The target is an acyl carrier protein from Plantactinospora, or possibly one domain of it. The site is a mostly helical surface, rich in charged and polar side chains, with a few hydrophobic ones among them.

Target sequence: MGIRQVSSDDITRQILEFLSAATGGMALAEDQDYIAEGLVNSIQAVELVTRVEQRFGIEVEVEDLDIDNFRTAGRIAAFVRRKRAAVSPDARDG

Starting antibody Fv: VH: EVQLQESGAELMKPGASVKISCKATGYTFTDYFMEWIKQRPGHSLEWIGEISPSYGDTYYNEKVKGKVTFTADASSNTAYMQLSSLTSEDSAVYYCARLFFGDDYWGQGTTLTVSS VL: DIELTQSPATLSVTPGDSVSLSCRASQSVNIYLHWYQQKSHESPRLLIKYASTLDSGIPSRFSGSGSGTDFTLSINSVETEDFGVYFCQQDNKLPFTFGGGTKLDIK

Backbone model:
């Protein structure tokens, strides 16, 4: 059977590219716990969160500050999807 | 090779709606956001928003709120932009594009003319 | 929104002249500033990415510099094929924005 099951998606692919930049070019898997593996330091982690906020037009709020939201690319992608769904409607007041 | 093919030019009356398509070939459609850009004659480029083909999530520039709706059909590798309640301010060339991380893939542009 | 202000709006030159085009951001965009060229009736074409990196196939007479808020596109010895409009663009923060453009005209 094939080596890979799940194809990438647009959000996850961009987060993996951000993680690659933060880790000096490492090719990480979507479910890889880069925090447990010590692949980023605290400065890089803050920079990553900021980059995610800016790229996807979302805000990380105090109640979102749970390491489990950010320990894999897949979890970051799920978090981004939730936050973007909250701001998605085209009928919003400006 | 990556190609984005847009639908043809449109001539519309004020108050109507129009749907512009963008068919993607040469890459995995659901791996990249699709961007939409507006350019009025003699003016700069204006980013109007993006859609995630994987999830259907959209982000619209506040300047176009209530004017545009993005959709994507992964089975046909086609993104769509619908503009509603057309006015002369909507007369422009509209591009679909795959941009970011050095990407530079643009559709050929769809000219929309709205005249009374 | 991050506003990109380009100057001058129009620049008239003779082939062989060297020119510099300015782009200023209303807040830092780090290095996430890119330069595009657009000729009449064509889609934009990427020239410079990440402030200073030439895109593949772009002639070495083009160069970019800057970071943060102040950016410059330079063309050393303008050729007739270089006439058109030049835009800067930032992808640091949504919404993504373009500058107003600098039109490079033949004198």
């Amino acid at each position: 059977m094939g080596i890979r099951q799940v194809s990438s998606d647009d959000i996850t692919r961009q987060i993996l590219e951000f993680l690659s930049a933060a880790t000096g070019g490492m090719a990480l898997a979507e479910d890889q716990d880069y925090i447990a593996e010590g692949l980023v330091n605290s400065i890089q982690a803050v920079e990553l969160v900021t980059r995610v906020e800016q790229r996807f037009g979302i805000e990380v709020e105090v109640e979102d500050l749970d390491i489990d939201n950010f320990r894999t690319a897949g979890r970051i992608a799920a978090f981004v999807r939730r936050k973007r769904a909250a701001v998605s409607p085209d009928a919003r007041d400006g | 090779e990556v190609q984005l093919q847009e639908s043809g030019a449109e001539l519309m009356k004020p108050g109507a709606s129009v749907k512009i398509s963008c068919k993607a070939t040469g890459y995995t459609f659901t791996d990249y956001f699709m961007e939409w850009i507006k350019q009025r004659p003699g003016h700069s480029l204006e980013w109007i928003g993006e859609i995630s083909p994987s999830y259907g999530d959209t982000y619209y520039n506040e300047k176009v709120k209530g004017k545009v709706t993005f959709t994507a059909d992964a089975s046909s590798n086609t993104a769509y932009m619908q503009l509603s309640s057309l006015t002369s301010e909507d007369s422009a060339v509209y591009y679909c594009a795959r941009l970011f991380f050095g990407d530079d893939y643009w559709g050929q542009g769809t000219t929309l003319t709205v005249s009374s | 929104d991050i506003e990109l202000t380009q100057s001058p709006a129009t620049l008239s030159v003779t082939p062989g002249d060297s020119v510099s085009l300015s782009c200023r951001a209303s807040q830092s965009v780090n290095i996430y500033l890119h330069w595009y060229q657009q000729k009449s009736h064509e889609s934009p074409r990427l020239l410079i990415k990440y402030a200073s990196t030439l895109d593949s196939g772009i002639p070495s007479r083009f160069s970019g510099s800057g970071s943060g808020t102040d950016f410059t596109l330079s063309i050393n010895s303008v050729e007739t094929e270089d006439f058109g409009v030049y835009f800067c663009q930032q992808d640091n923060k949504l919404p993504f924005t373009f500058g107003g453009g600098t039109k490079l005209d033949i004198k």

Numbering is sequential along each chain. H: and L: mark the binder's heavy and light chains, and unprefixed residues belong to the target. At the start, CDR-H1 and CDR-H2 surround Asp10, CDR-H3 lies against Gln14, Glu17 and Phe18, and CDR-L3 meets Arg51 and Gln54 through Phe56. All structures and effects come from computational prediction, and none is measured. Each round mutates the best design so far, called the template.

Round 1 tests H:D31S + H:F33I + H:F101M + L:L94V, and the predicted result is much weaker binding. In the template, H:Asp31 hydrogen-bonds to Ser8, while the other three side chains cover Ile11, Phe18 and Phe56. The variant has no reliable placement on the target, so the loss cannot be traced to a particular contact.

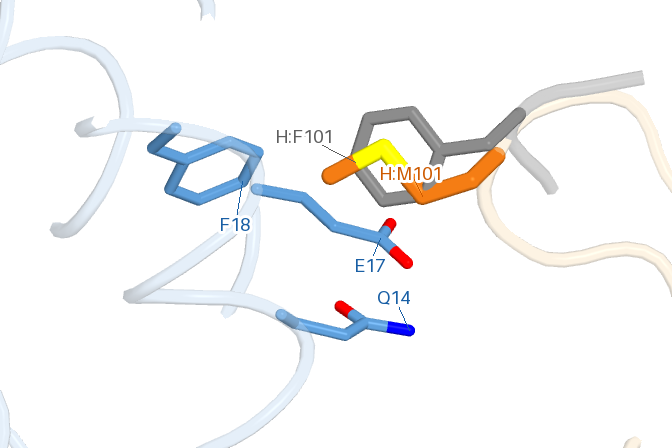
H:F101M near Gln14, Glu17 and Phe18, overlaid on the template's pose, with the old side chain gray, the new one orange and target residues blue. Only one of the repeated predictions is pictured each time, with dashes for its possible hydrogen bonds; the discussion ignores those that don't recur across predictions.

In round 2, the H:F33H + H:F100H + H:F101S + L:K93Q variant is predicted to lose on affinity. H:His33 hydrogen-bonds to Gln14, H:His100 and H:Ser101 both bond to Glu17, and L:Gln93 stays against Gln54. However, the phenylalanine contacts with Phe18, Arg55 and Phe56 disappear. Exposed hydrogen bonds compete with water and may not repay the lost packing.

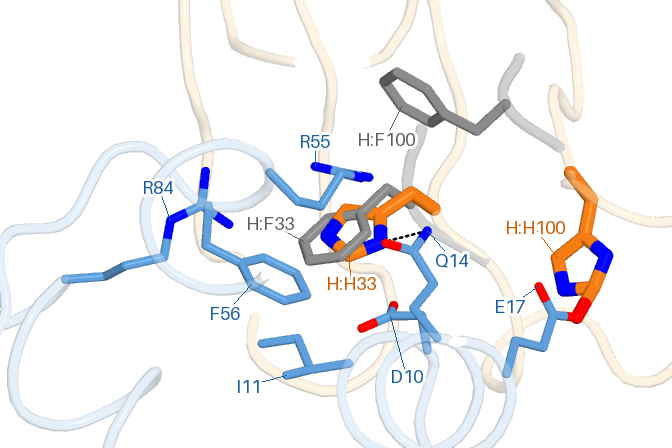
H:F33H and H:F100H with Asp10, Ile11, Gln14, Glu17, Arg55 and Phe56.

In round 3, H:F100W + L:N92D is predicted to make a far poorer binder. H:Phe100 has no consistent target contact in the template, and L:Asn92 forms a backbone hydrogen bond with Arg51. An aspartate near arginine looks complementary, but the variant does not dock convincingly, leaving the cause open.

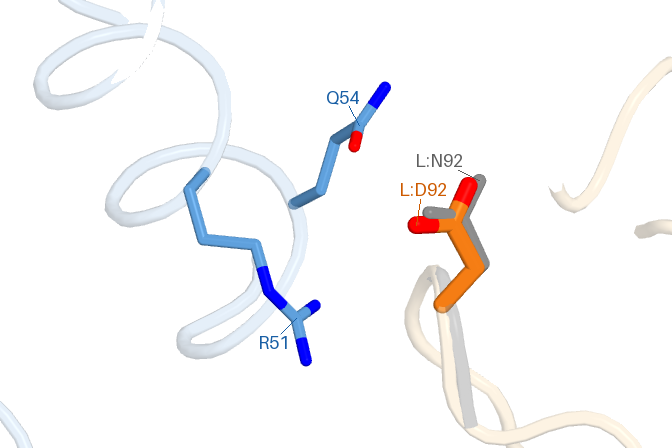
L:N92D near Arg51 and Gln54, overlaid on the template's pose.

For round 4, H:Y32A + H:E50Y + H:Y59F + L:L94T, the computed outcome is much worse binding. No dependable complex emerges. The mutations remove the H:Tyr32 ring from Arg13 and the charge with which H:Glu50 bridges Arg55 and Arg84, and they alter contacts around Phe56 and Gly57. Losing two salt bridges is one plausible contributor.

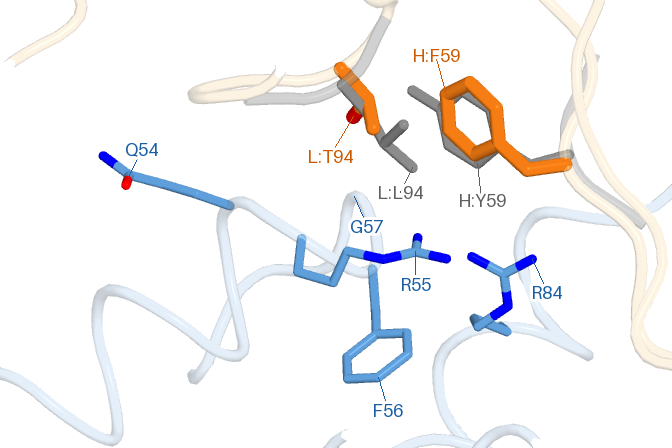
L:L94T and H:Y59F near Gln54 through Gly57 and Arg84, overlaid on the template's pose.

Round 5's H:P53K + L:L94Q variant falls far behind the template in predicted affinity. H:Pro53 only grazes Asp10, but its ring may shape CDR-H2. Glutamine puts a polar group where L:Leu94 rests on Arg55 and Phe56. The binding mode is too uncertain to test either explanation.

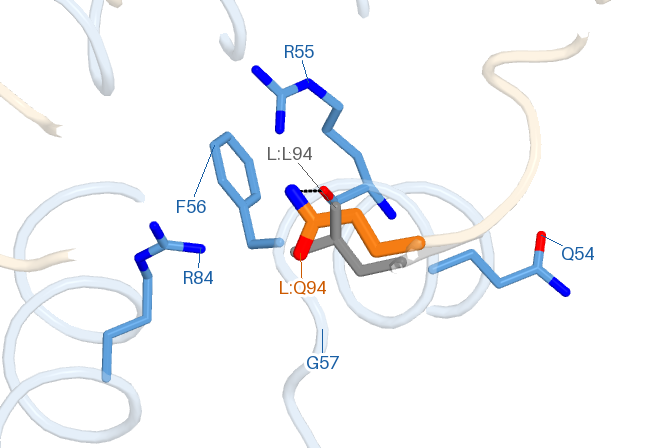
L:L94Q with Gln54 through Gly57 and Arg84.

In round 6, H:F101R + L:L94S is expected to weaken the binder severely. Arginine could in principle pair with Glu17, yet no credible pose forms. Both mutations replace a hydrophobic partner of a target ring, Phe18 or Phe56, which may explain the loss.

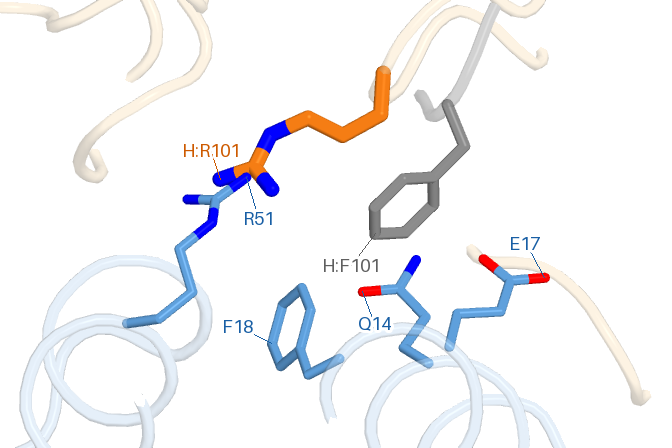
H:F101R near Gln14, Glu17, Phe18 and Arg51, overlaid on the template's pose.

Round 7 combines H:F33Y + H:S54N + H:Y55I + H:F101G, and modelled binding is worse. H:Tyr33 keeps Asp10, Ile11 and Phe56 but loses Gln14 and Arg55. The CDR-H2 mutations give up hydrogen bonds to Asp9 and Asp10, and H:Gly101 has no side chain to cover Phe18. A new L:Asp91 salt bridge to Arg51 and another backbone bond to Asp10 apparently do not compensate.

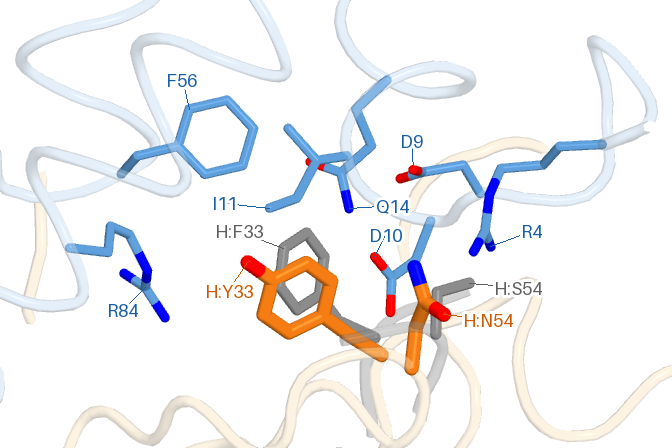
H:F33Y and H:S54N with Asp9, Asp10, Ile11, Gln14 and Phe56.

In round 8, the H:S52V + H:D57Y + H:F100Q + L:L94Y variant loses heavily on predicted affinity. Valine lacks the hydroxyl that H:Ser52 offers Asp10, H:Tyr57 removes a negative charge near Arg84, and L:Tyr94 adds bulk beside Phe56. With no trustworthy pose, these remain possible causes only.

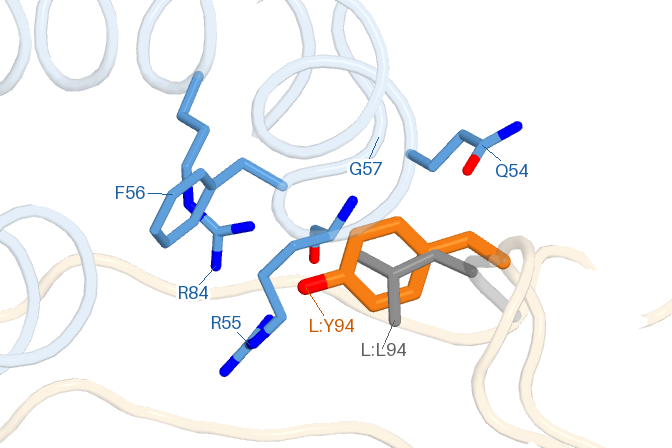
L:L94Y near Gln54 through Gly57 and Arg84, overlaid on the template's pose.

In round 9, H:D31L + L:L94T is predicted to leave a much poorer binder, with no settled placement. Leucine cannot reproduce the side-chain hydrogen bond from H:Asp31 to Ser8, and threonine is shorter and more polar than the leucine beside Phe56. Either mismatch could contribute.

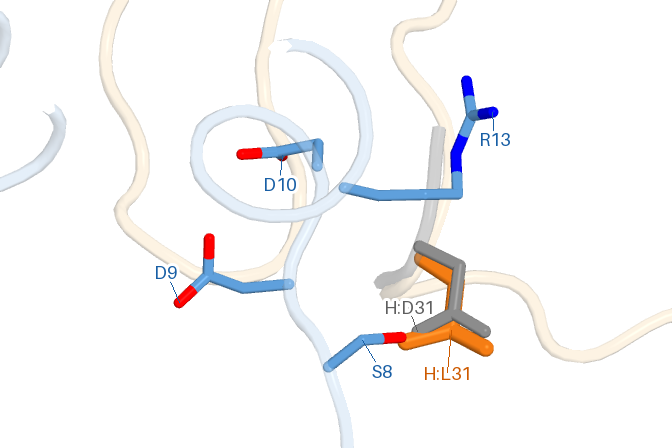
H:D31L near Ser8, Asp9, Asp10 and Arg13, overlaid on the template's pose.

Round 10 retests part of round 1, H:D31S + L:L94V, and the predicted result is weaker binding. The Fv docks differently. H:Ser31 leaves Ser8 and Arg13 for Ser20 and Gly25, while L:Val94 packs against Gln54 without the earlier backbone bond or the contacts with Arg55 and Phe56. The shift suggests that at least one of these positions helps set the orientation.

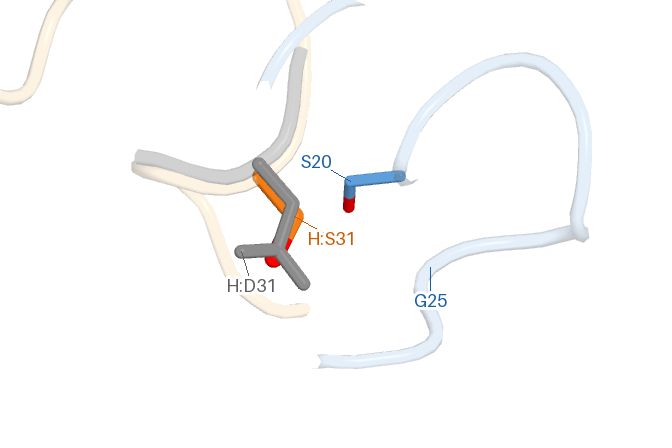
H:D31S with Ser20 and Gly25, the template overlaid on the variant's pose.

In round 11, the L:K93R + L:L94D variant trails the template widely in predicted affinity and finds no reliable pose. Arginine preserves the charge beside Gln54, whereas aspartate places a carboxylate against Phe56. The latter looks the more disruptive, despite nearby Arg55, but it is not tested alone.

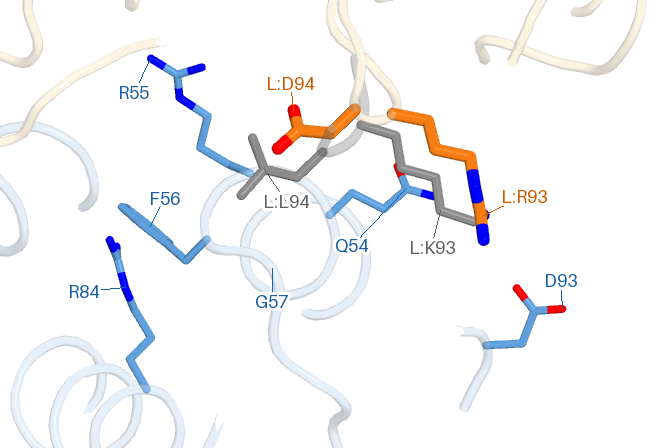
L:L94D and L:K93R with Gln54 through Gly57 and Arg84.

In round 12, H:Y59N + L:F96G is expected to impair binding greatly. The pair removes the rings resting on Gly57 and Arg55. The modelled complex is unreliable, but flat aromatic faces may be needed against this exposed glycine and long arginine side chain.

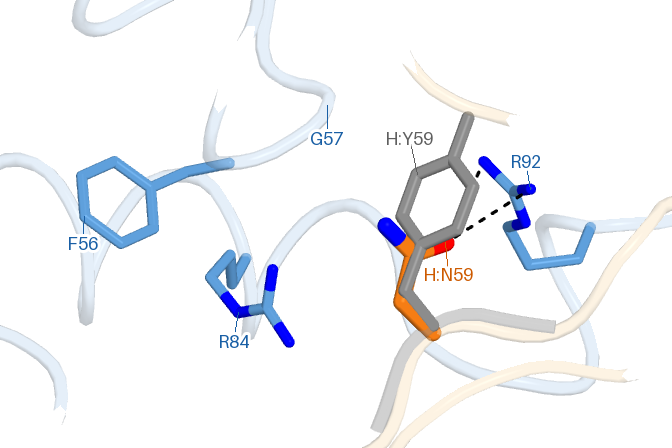
H:Y59N with Phe56, Gly57, Arg84 and Arg92.

Round 13 tests H:F101M + L:N92Y, and modelled binding is better. L:Tyr92 keeps the backbone bond with Arg51 and adds both packing and a hydrogen bond with Gln54. H:Met101 retains only Glu17, but neighboring H:Phe100 takes over Gln14 and Phe18, while H:Phe33 loses Arg55. The gain may reflect wider light-chain contact with Phe18 still covered, although neither mutation is isolated. This variant becomes the template.

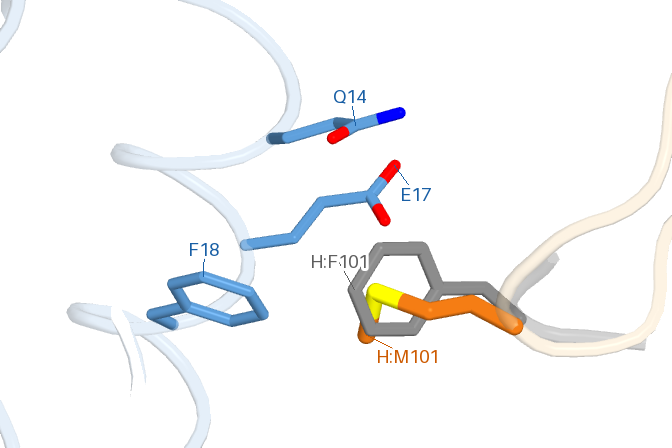
H:F101M with Gln14, Glu17 and Phe18.

In round 14, the H:P53G + H:F100I + L:Y32P + L:Y92P variant loses to the new template on predicted affinity. H:Ile100 leaves Phe18 and only brushes Gln14 and Arg55. L:Pro92 reaches Phe18 and Arg55 but forfeits the bonds to Arg51 and Gln54, and L:Pro32 makes no stable contact. New CDR-H2 hydrogen bonds to Asp10, one from H:Gly53, seem insufficient to offset these losses.

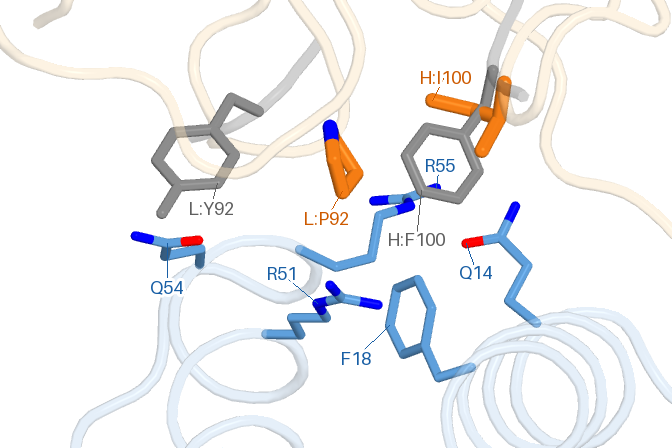
L:Y92P and H:F100I with Gln14, Phe18, Arg51, Gln54 and Arg55.

In round 15, H:T58I + L:Y32F is predicted to give a poorer binder. Isoleucine cannot keep the H:Thr58 hydrogen bond to Ser88, while either ring at L:32 makes only marginal contact with Arg51. The missing bond is the more apparent explanation.

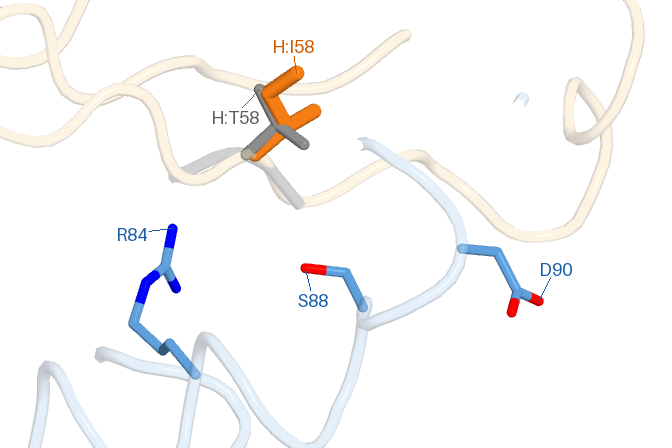
H:T58I with Arg84, Ser88 and Asp90.

For round 16, H:T30S + H:D31Y, the computed outcome is much weaker binding, without a credible pose. H:Thr30 binds Asp10 through backbone atoms, which serine also has. H:Asp31 forms a salt bridge with Arg13 in this template, which tyrosine cannot do, making that mutation the likelier cause.

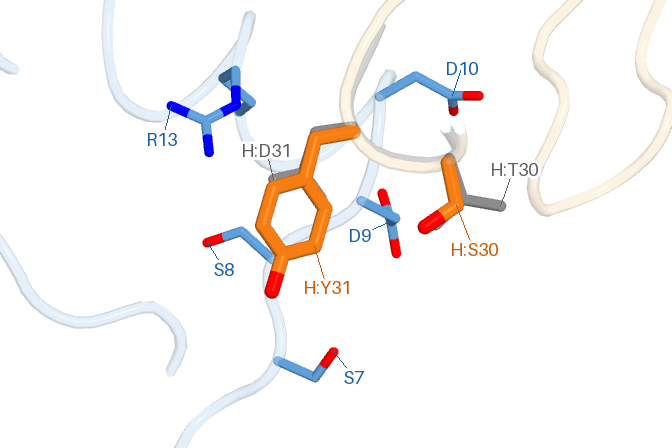
H:D31Y and H:T30S near Ser7 through Asp10 and Arg13, overlaid on the template's pose.

In round 17, the H:F33I + L:N30F + L:K93G + L:L94V variant wins on predicted affinity and becomes the template. L:Val94 preserves leucine's backbone bond to Gln54 and its packing against Arg55 and Phe56. H:Ile33 keeps only Asp10, L:Gly93 largely withdraws from Gln54, and L:Phe30 has no regular target contact. H:Asp57 and H:Tyr59 gain packing against Arg81 and Arg84, respectively, but the H:Asp57 salt bridge to Arg84 and the L:Tyr92 hydrogen bond to Gln54 disappear.

These contacts do not clearly explain the gain. H:F33I and L:L94V also appear in round 1, so their effects may depend on the accompanying residues, including H:Asp31, which is retained here.

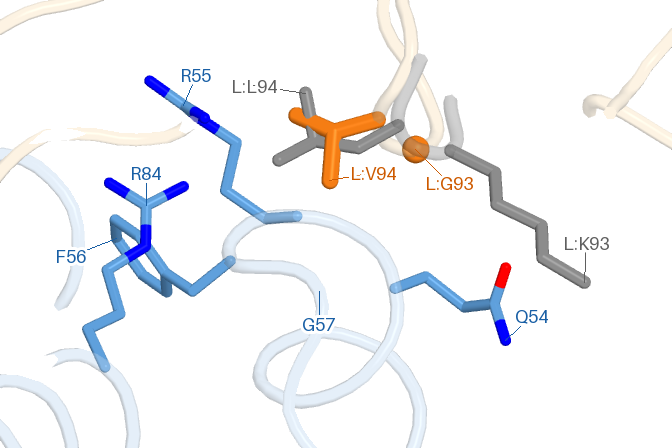
L:L94V and L:K93G with Gln54 through Gly57 and Arg84.

In round 18, H:G102E + L:Y32T is predicted to leave binding about the same, and the template stays. H:102 has no consistent contact before or after, and threonine, like tyrosine, only skims Arg51. H:Phe100 trades Phe18 and Arg55 for Arg13, while H:Pro53 settles against Asp10, changes that may roughly cancel.

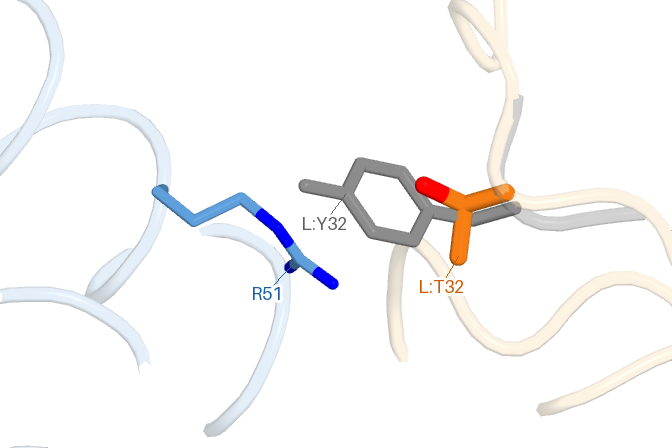
L:Y32T with Arg51.

The best design is the round 17 variant, carrying H:F33I + H:F101M + L:N30F + L:N92Y + L:K93G + L:L94V. It is predicted to bind better than the starting Fv, with moderate confidence in the modelled interface.

Final sequence: VH: EVQLQESGAELMKPGASVKISCKATGYTFTDYIMEWIKQRPGHSLEWIGEISPSYGDTYYNEKVKGKVTFTADASSNTAYMQLSSLTSEDSAVYYCARLFMGDDYWGQGTTLTVSS VL: DIELTQSPATLSVTPGDSVSLSCRASQSVFIYLHWYQQKSHESPRLLIKYASTLDSGIPSRFSGSGSGTDFTLSINSVETEDFGVYFCQQDYGVPFTFGGGTKLDIK

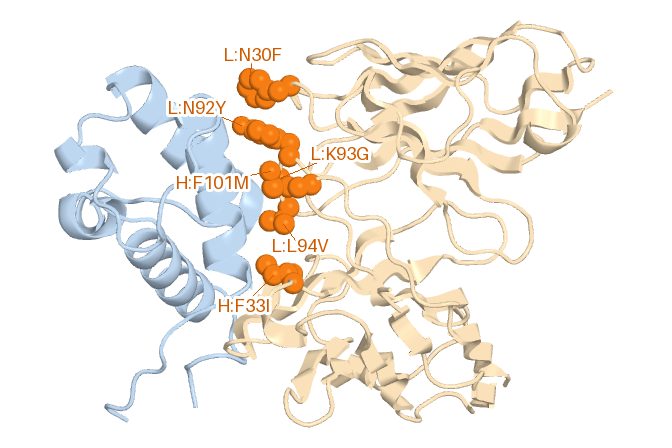
The final complex, with the target pale blue, the binder pale orange and side chains that differ from the start as orange spheres.

The predictions favor polar anchors around a region of hydrophobic packing, though every round changes several residues and individual preferences remain inferences. The anchors are acidic side chains at H:31, near Ser8 and Arg13, and at H:50, facing Arg55 and Arg84, with H:Glu35 also pairing with Arg55. Small hydroxyl residues at H:52 and H:58 bond to Asp10 and Ser88, and the backbones of H:30, L:92 and L:94 hold Asp10, Arg51 and Gln54.

For packing, the predictions favor phenylalanine at H:100 and methionine at H:101 over Phe18, valine or leucine at L:94 against Phe56, and aromatic rings at H:55, H:59, L:92 and L:96 along the arginines and Gln54. H:33 can be isoleucine in a suitable background. They argue against replacing H:Asp31, putting polar, charged or aromatic residues at L:94, and trading hydrophobic coverage for exposed hydrogen bonds.